Shaping a minibinder against a DUF3887 domain-containing protein

The starting design is an 81-residue helical minibinder that rests its first two helices, and the loop between them, against a DUF3887 domain-containing protein from Deinococcus wulumuqiensis.

Target sequence: MAGLALAGCAPRASQTQAALPVTPLGEPEYRALIAPFSEDLQALGVQVERASVYRYTGTAPDAFAQATREFYQRYPGFCPLQGGFFAAENRPVFLTLAARGTEIRGFVYDQAERPRLPFAYFEGRSRETLGPAVCPPREGR

Starting design: MKRNKMSEEVLKSLFPILTAFAKFLVEAGYDPDGVRRLVGNSLLDLMKQAKENNLDEEKTMRYVEEVKEKTDEMIEEKEKQ

Modelled complex:
Amino acid sequence: MAGLALAGCAPRASQTQAALPVTPLGEPEYRALIAPFSEDLQALGVQVERASVYRYTGTAPDAFAQATREFYQRYPGFCPLQGGFFAAENRPVFLTLAARGTEIRGFVYDQAERPRLPFAYFEGRSRETLGPAVCPPREGR
Amino acid sequence: MKRNKMSEEVLKSLFPILTAFAKFLVEAGYDPDGVRRLVGNSLLDLMKQAKENNLDEEKTMRYVEEVKEKTDEMIEEKEKQ
Repeated sequence: MAGLALAGCAPRASQTQAALPVTPLGEPEYRALIAPFSEDLQALGVQVERASVYRYTGTAPDAFAQATREFYQRYPGFCPLQGGFFAAENRPVFLTLAARGTEIRGFVYDQAERPRLPFAYFEGRSRETLGPAVCPPREGR
Repeated sequence: MKRNKMSEEVLKSLFPILTAFAKFLVEAGYDPDGVRRLVGNSLLDLMKQAKENNLDEEKTMRYVEEVKEKTDEMIEEKEKQ
């Protein structure tokens, strides 16, 4: 009773509220998506430890907004760093980083419309605390 | 377009992404001065890339101003709530 219903819902539901319709992708898609930013990440002292790569499979017109919301729901307490949006040549790729101390979370989104290309979340660390960050107001959240 | 690394089509698609990102941050309650700085720094980077790629400066500036205006409007609307 408890194991069937609760185990199936609790861990994923708390992390994937309003879960996205996605198909998971693999390491080759991740490498292609992140490669244009390798020097920027190295300059910031960011080392990527884990990544998840997806293709949006839904029909909603606002896939980017949904992926952005999911990113911050997955990593509560991380604050976006100011600036650092980068575009790869001839591809509209958006990269943003969020930080909690030296813990780094990254969001990379390829805006190419045809076909919908991958987006990724990654987890890693920086050698030093990066900043400044844009955090929610304490009470205005 | 010969030595251009970024086409006008690519650049044009990035401005709406930045607006959508700013909208999320404002609606989620992030510090509005921080959001303005994040948007401003990102716009400066896009302007620099547009110039390096010999893209239309007047059109680029229209996109830049539109993003700034939308960001300010969203912040003001949120503060009324």

On binder helix 1, I17, F21 and F24 cover a largely aromatic patch that includes target F64, Y72, F85 and F94. In the binder's loop, Y30 lies by target P80 and P136, and D31 makes a backbone hydrogen bond with target C135. From helix 2, R37 and L38 meet target Q82.

Nothing here is measured: all structures and effects are computed predictions. Each variant changes binder residues in the reference, the best design so far, which at first is the starting design.

The first variant combines Y30K and L38F. Y30 touches target P80 and V134 through P136, and L38 touches Q82 and V134. The model estimates greatly diminished binding. No reliable pose emerges, so the cause is uncertain, though lysine may poorly replace a ring resting against prolines.

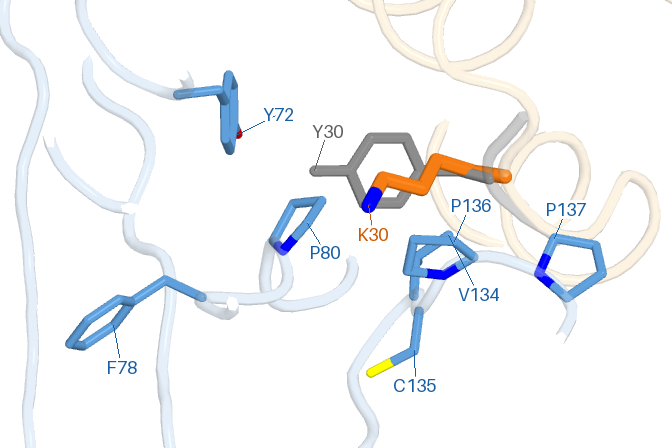
Y30K overlaid on the reference pose near target P80 and P136, with the old side chain gray, the new orange and target residues blue. The close-ups each come from a single predicted structure, whose polar contacts are dashed; the text follows the consensus of the predictions, so the two can differ.

F21A and F24L replace rings that contact target F64, Y72 and F94, and T68, R69 and Y72, respectively. With both in the sequence, predicted affinity is far lower. The binder cannot be placed confidently, perhaps because smaller side chains leave the aromatic patch underfilled.

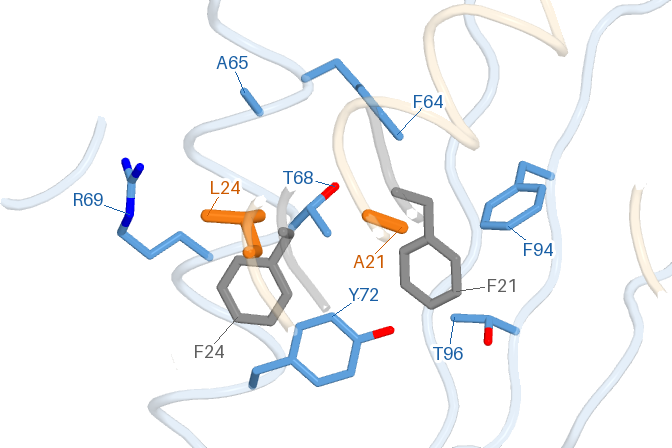
F21A and F24L near target F64, Y72 and F94.

Next come S13G, L14F, A20S and F21L. S13 and L14 graze target P92, A20 meets F64, and F21 sits centrally in the patch. This variant is expected to bind much worse. The pose shifts: F14 gains target F85 and F94, but S20 loses contact and L21 keeps only Y72. Losing the central ring is a likely contributor, though it is not isolated.

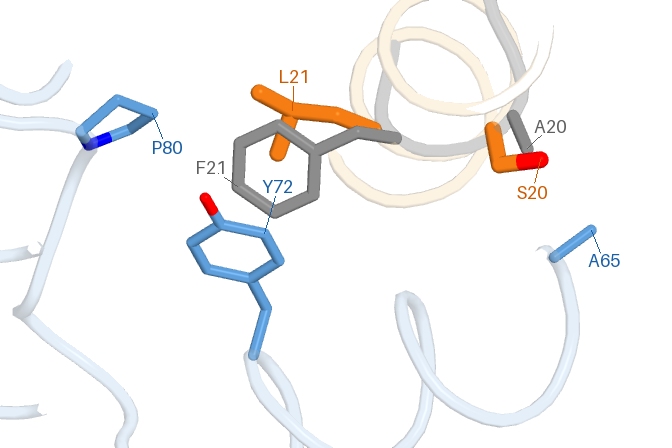
F21L and A20S near target A65, Y72 and P80, with the reference overlaid on the variant's pose.

L14W, G29M, D31V and V35Y alter three residues with glancing contacts, plus D31, whose backbone bonds to target C135. The variant is a far weaker predicted binder than the reference. It has no dependable pose, so contacts cannot explain the loss.

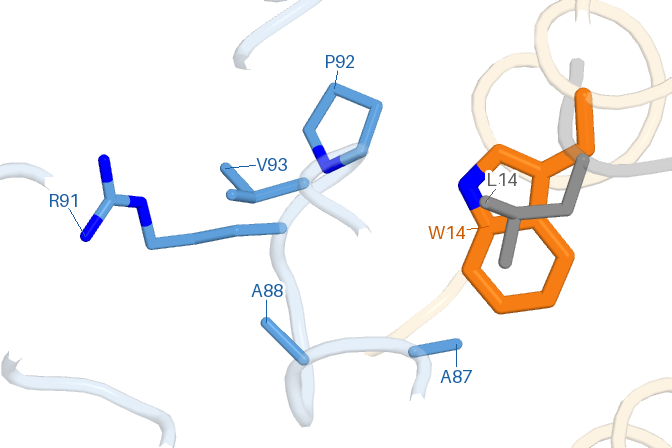
L14W near target A87, P92 and V93.

Now take L18A, F24Y, D45I and Q49E. L18 touches target F85, F24 lies along T68, R69 and Y72, D45 has no stable partner, and Q49 brushes A87. The model estimates a large drop in binding. I45 reaches target F85, but A18 disengages, Y24 retains only Y72, and the loop's backbone bond disappears. These scattered losses may add up.

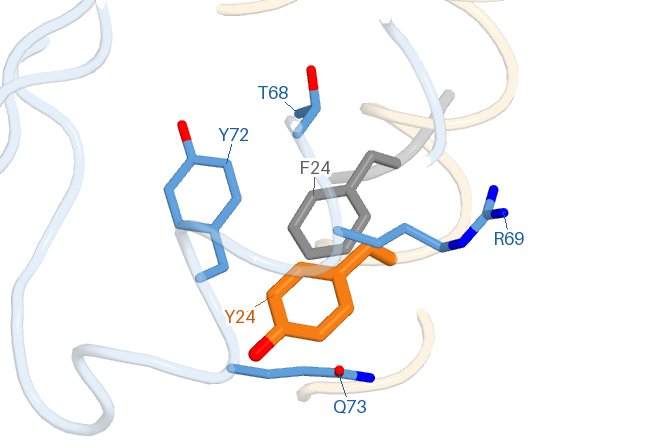
F24Y near target T68, R69 and Y72.

Y30W and R37H replace the ring beside target P80 and P136 and the arginine hydrogen-bonded to target Q82. Once they are in, computed affinity is much lower. The pose is uncertain; tryptophan may be too bulky here, or histidine too short to keep the bond.

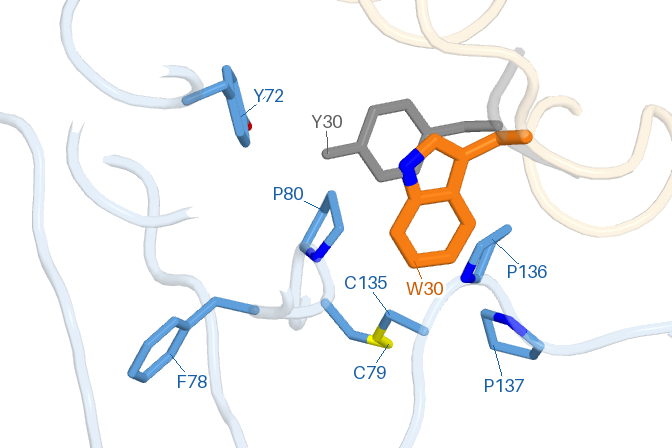
Y30W near target P80, C135 and P136.

I17Q, L18K, G29W and L38I arrive together. I17 contacts target F64, F94 and Q111, L18 meets F85, G29 skims P136, and L38 meets Q82 and V134. With these in place, the binder is predicted to do far worse. No trustworthy complex results. Burying polar or charged groups against phenylalanines is plausibly costly.

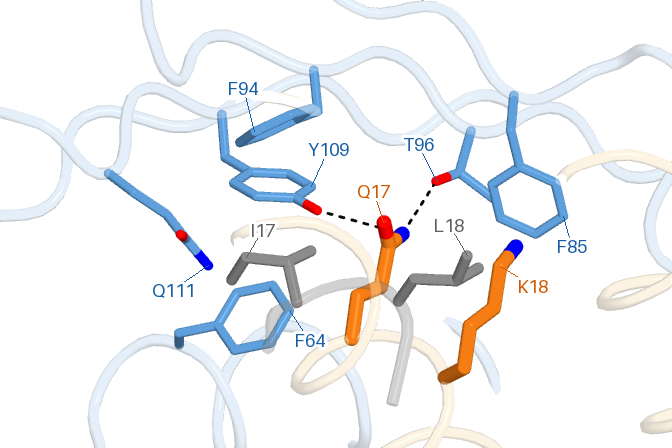
I17Q and L18K near target F64, F85 and F94.

I17L, D31I, R37T and D45S alter the contact with target F64 and F94, the residues bonded to target C135 and Q82, and an unengaged aspartate. This is a much weaker binder in the model. Its placement is unresolved, leaving the cause open, although threonine lacks arginine's reach.

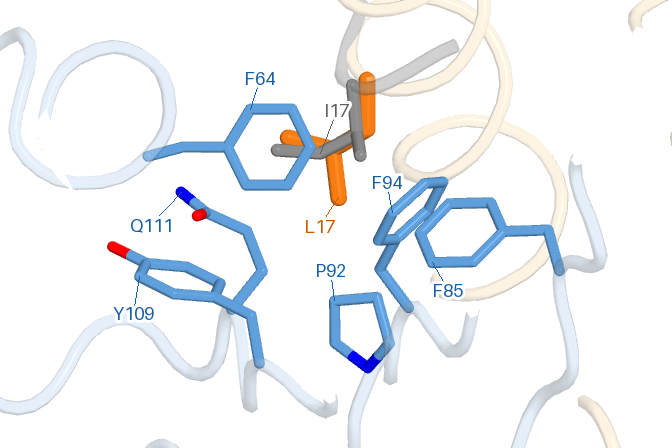
I17L near target F64, F94 and Q111.

Consider K5E with I17M. K5 grazes target E89 and N90, while I17 rests on F64, F94 and Q111. The model estimates improved binding, and this variant becomes the reference. M17 keeps those partners and adds target Y109, whereas E5 only brushes N90. Methionine's long, flexible, nonpolar chain probably fits the patch better, though the charge reversal could also contribute.

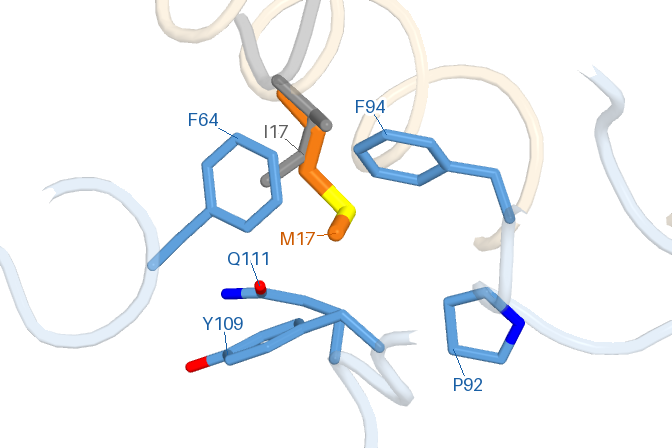
I17M near target F64, F94 and Y109.

F21I, L38R, D45N and E52Q follow. F21 contacts target F64, T68, Y72 and T96, L38 contacts Q82 and V134, and the two acidic residues touch little or nothing. With these changes, expected affinity is far lower. No convincing pose is found. Removing a central ring and charging a nonpolar contact could both hurt.

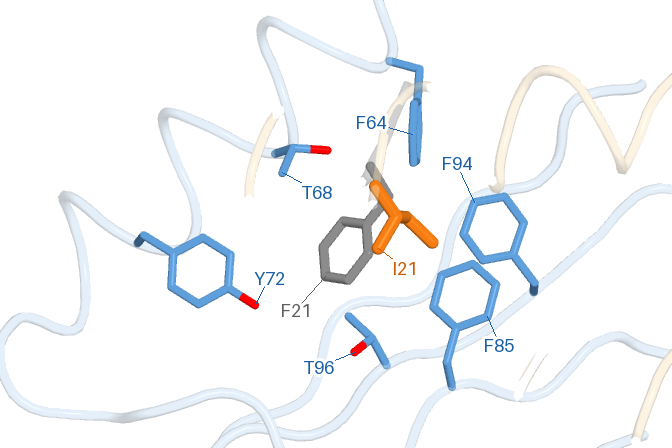
F21I overlaid on the reference pose near target F64, Y72 and T96.

Another variant carries M6R, V10I, A20S and F21W. M6 touches target A88, V10 meets N90 through P92, A20 meets F64, and F21 occupies the aromatic patch. The binder is predicted to bind better, so all four changes enter the reference.

The pose shifts. W21 contacts target F64, G83, F94 and T96 and hydrogen-bonds to Y72. I10 adds target A88, S20 keeps F64, R6 only grazes N90, and binder L38 gains P80 and L81. Tryptophan's broad ring and hydrogen-bond donor plausibly suit this patch, but its share of the gain is not isolated.

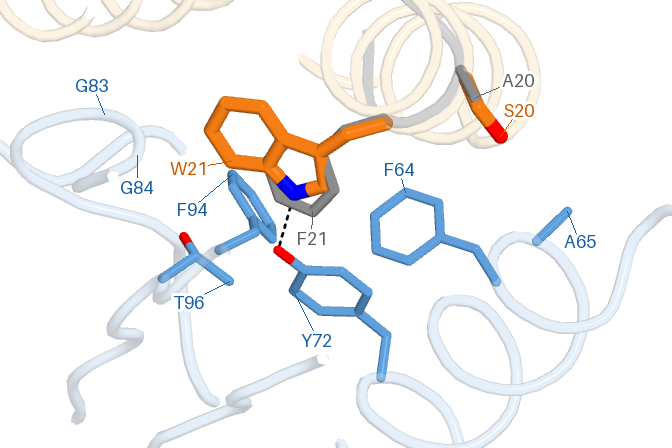
F21W and A20S near target F64, Y72, G83 and F94.

In E9Q with L38N, E9 has no lasting contact, while L38 now lies against target P80 through G83 and V134. The variant is a far weaker predicted binder. Q9 stays unengaged, and N38 keeps only target Q82. This points to position 38, where a polar amide probably cannot replace leucine's nonpolar packing.

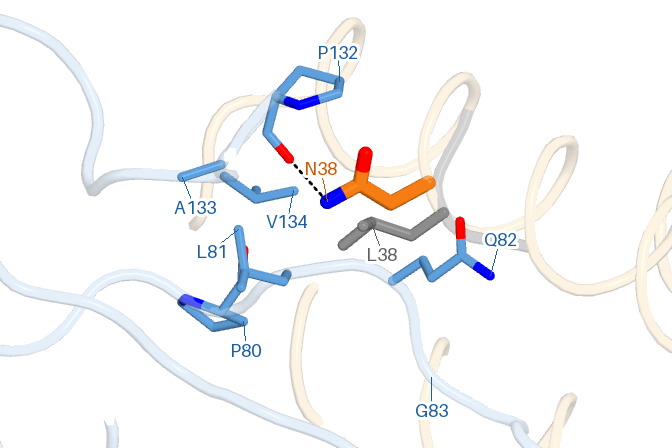
L38N near target P80, L81, Q82 and V134.

L11F, L25A, D31N and L38F come next. L11 touches target A88, L25 meets Y72, D31 now only grazes V134 and C135, and L38 spans the gap between P80 and V134. The model estimates sharply reduced binding. F11 and A25 lose contact, F38 lies on target L81, Q82 and G84, and binder W21 leaves G83, F94 and T96. The bulkier F38 may help unseat W21.

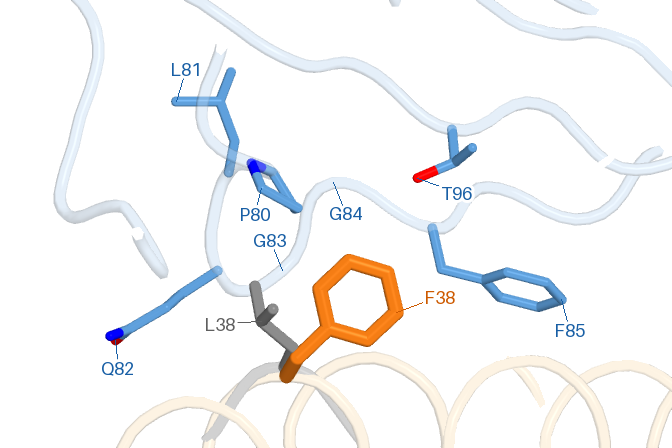
L38F near target L81, Q82 and G84.

F24Y is now paired with D45I. F24 touches target T68, R69 and Y72, while D45 contacts F85 and F86 and hydrogen-bonds to the F86 backbone. With both in, predicted affinity is about unchanged, and the reference stays. Y24 keeps the same partners, and I45 lies against target Q82 and F85, perhaps offsetting the lost bond.

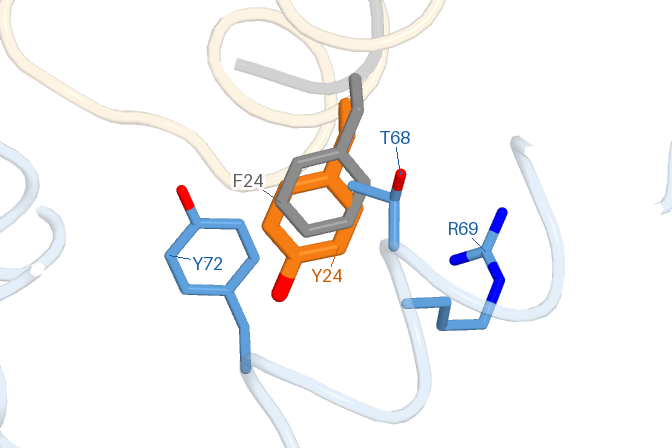
F24Y beside target T68, R69 and Y72.

F24Y with E65K changes the same ring and a helix 3 residue with no steady contact. The binder is expected to bind about equally well, and neither change is kept. Y24 again holds target T68, R69 and Y72, and K65 stays free, suggesting that the added hydroxyl matters little in this pose.

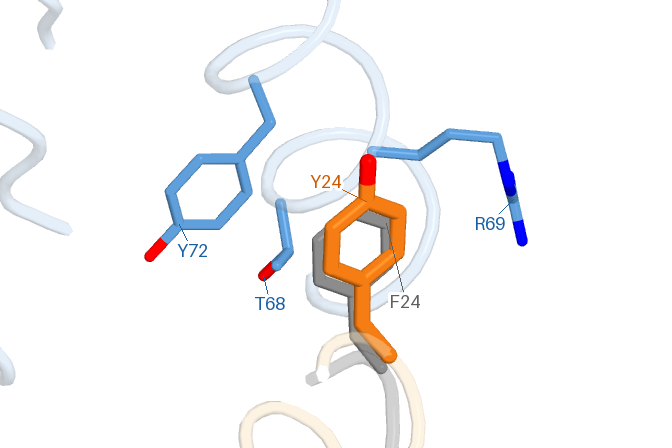
F24Y with target T68, R69 and Y72.

Take L14V, A28I, G34N and D45L. L14 contacts target F86 and P92, A28 and G34 skim P136 and V134, and D45 bonds to F86. This is a much weaker binder by prediction. V14 trades target F86 for F85, I28 reaches Y72 and R138, and L45 nearly disengages. Binder Y30 and L38 both lose target V134, so enlarging the small residues flanking the loop may disturb its seating.

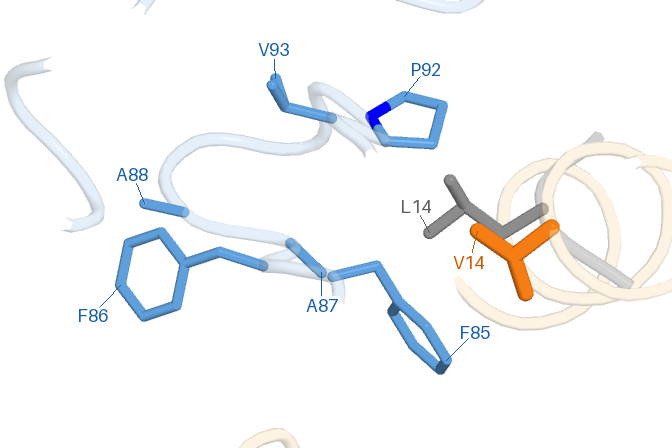
L14V near target F85, F86 and P92.

L14M and D45I again alter the leucine on target F86 and P92 and the aspartate bonded to F86. The model estimates diminished binding. M14 adds target V93, but I45 makes only faint contact and binder L38 loses Q82. Since D45I is tolerated alongside F24Y, methionine or the combination may be responsible. An extra contact need not mean a better fit.

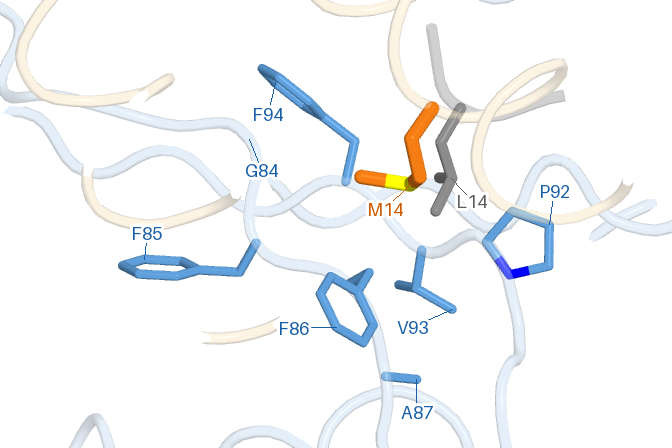
L14M near target F86, P92 and V93.

P16E and L18A change a proline without steady contact and a leucine on target F86. Once both are in, computed affinity is about the same, and the reference stands. A18 meets target F85, and E16 brushes Q111 and R114. The earlier variant containing L18A fares much worse, so the companion changes or the pose probably matter.

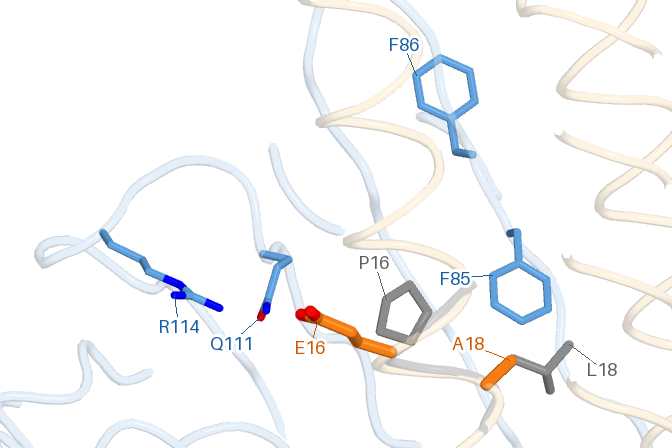
L18A and P16E near target F85, F86, Q111 and R114.

The best design overall carries K5E, M6R, V10I, I17M, A20S and F21W. It is predicted to bind far better than the start, with a confidently modelled interface.

Final design: MKRNERSEEILKSLFPMLTSWAKFLVEAGYDPDGVRRLVGNSLLDLMKQAKENNLDEEKTMRYVEEVKEKTDEMIEEKEKQ

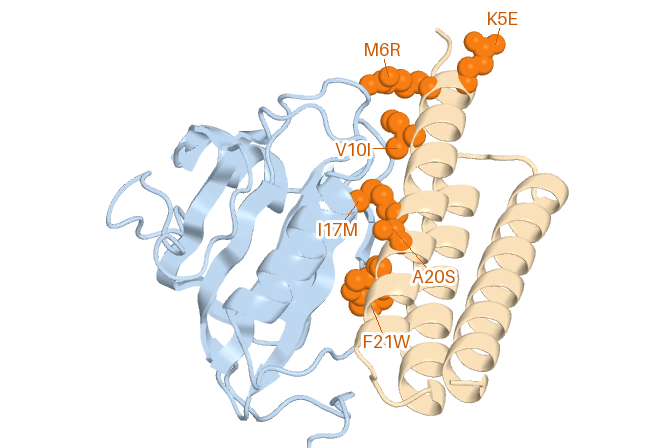
The whole final complex, with the target pale blue, the binder pale orange and side chains that differ from the start as orange spheres.

For this target, the predictions favor large, mostly nonpolar side chains on binder helix 1. Position 21 suits tryptophan, which covers target F64 and F94 and bonds to Y72. Position 17 suits methionine, which reaches target Y109, and position 10 accommodates isoleucine against the target loop around P92. Each of these arrives with other changes, so its individual benefit is inferred. Position 24 accepts phenylalanine or tyrosine in the final pose.

Beyond that helix, the predictions favor keeping binder Y30 against the target's prolines and leucine at 38 between target P80 and V134. Binder S42, D45 and Q49 supply hydrogen bonds to the target backbone at G84 and F86, although D45 can be replaced in at least one setting. The predictions disfavor variants that shrink position 21, replace Y30, enlarge the small residues around the loop, or put a polar, charged or aromatic side chain at 38.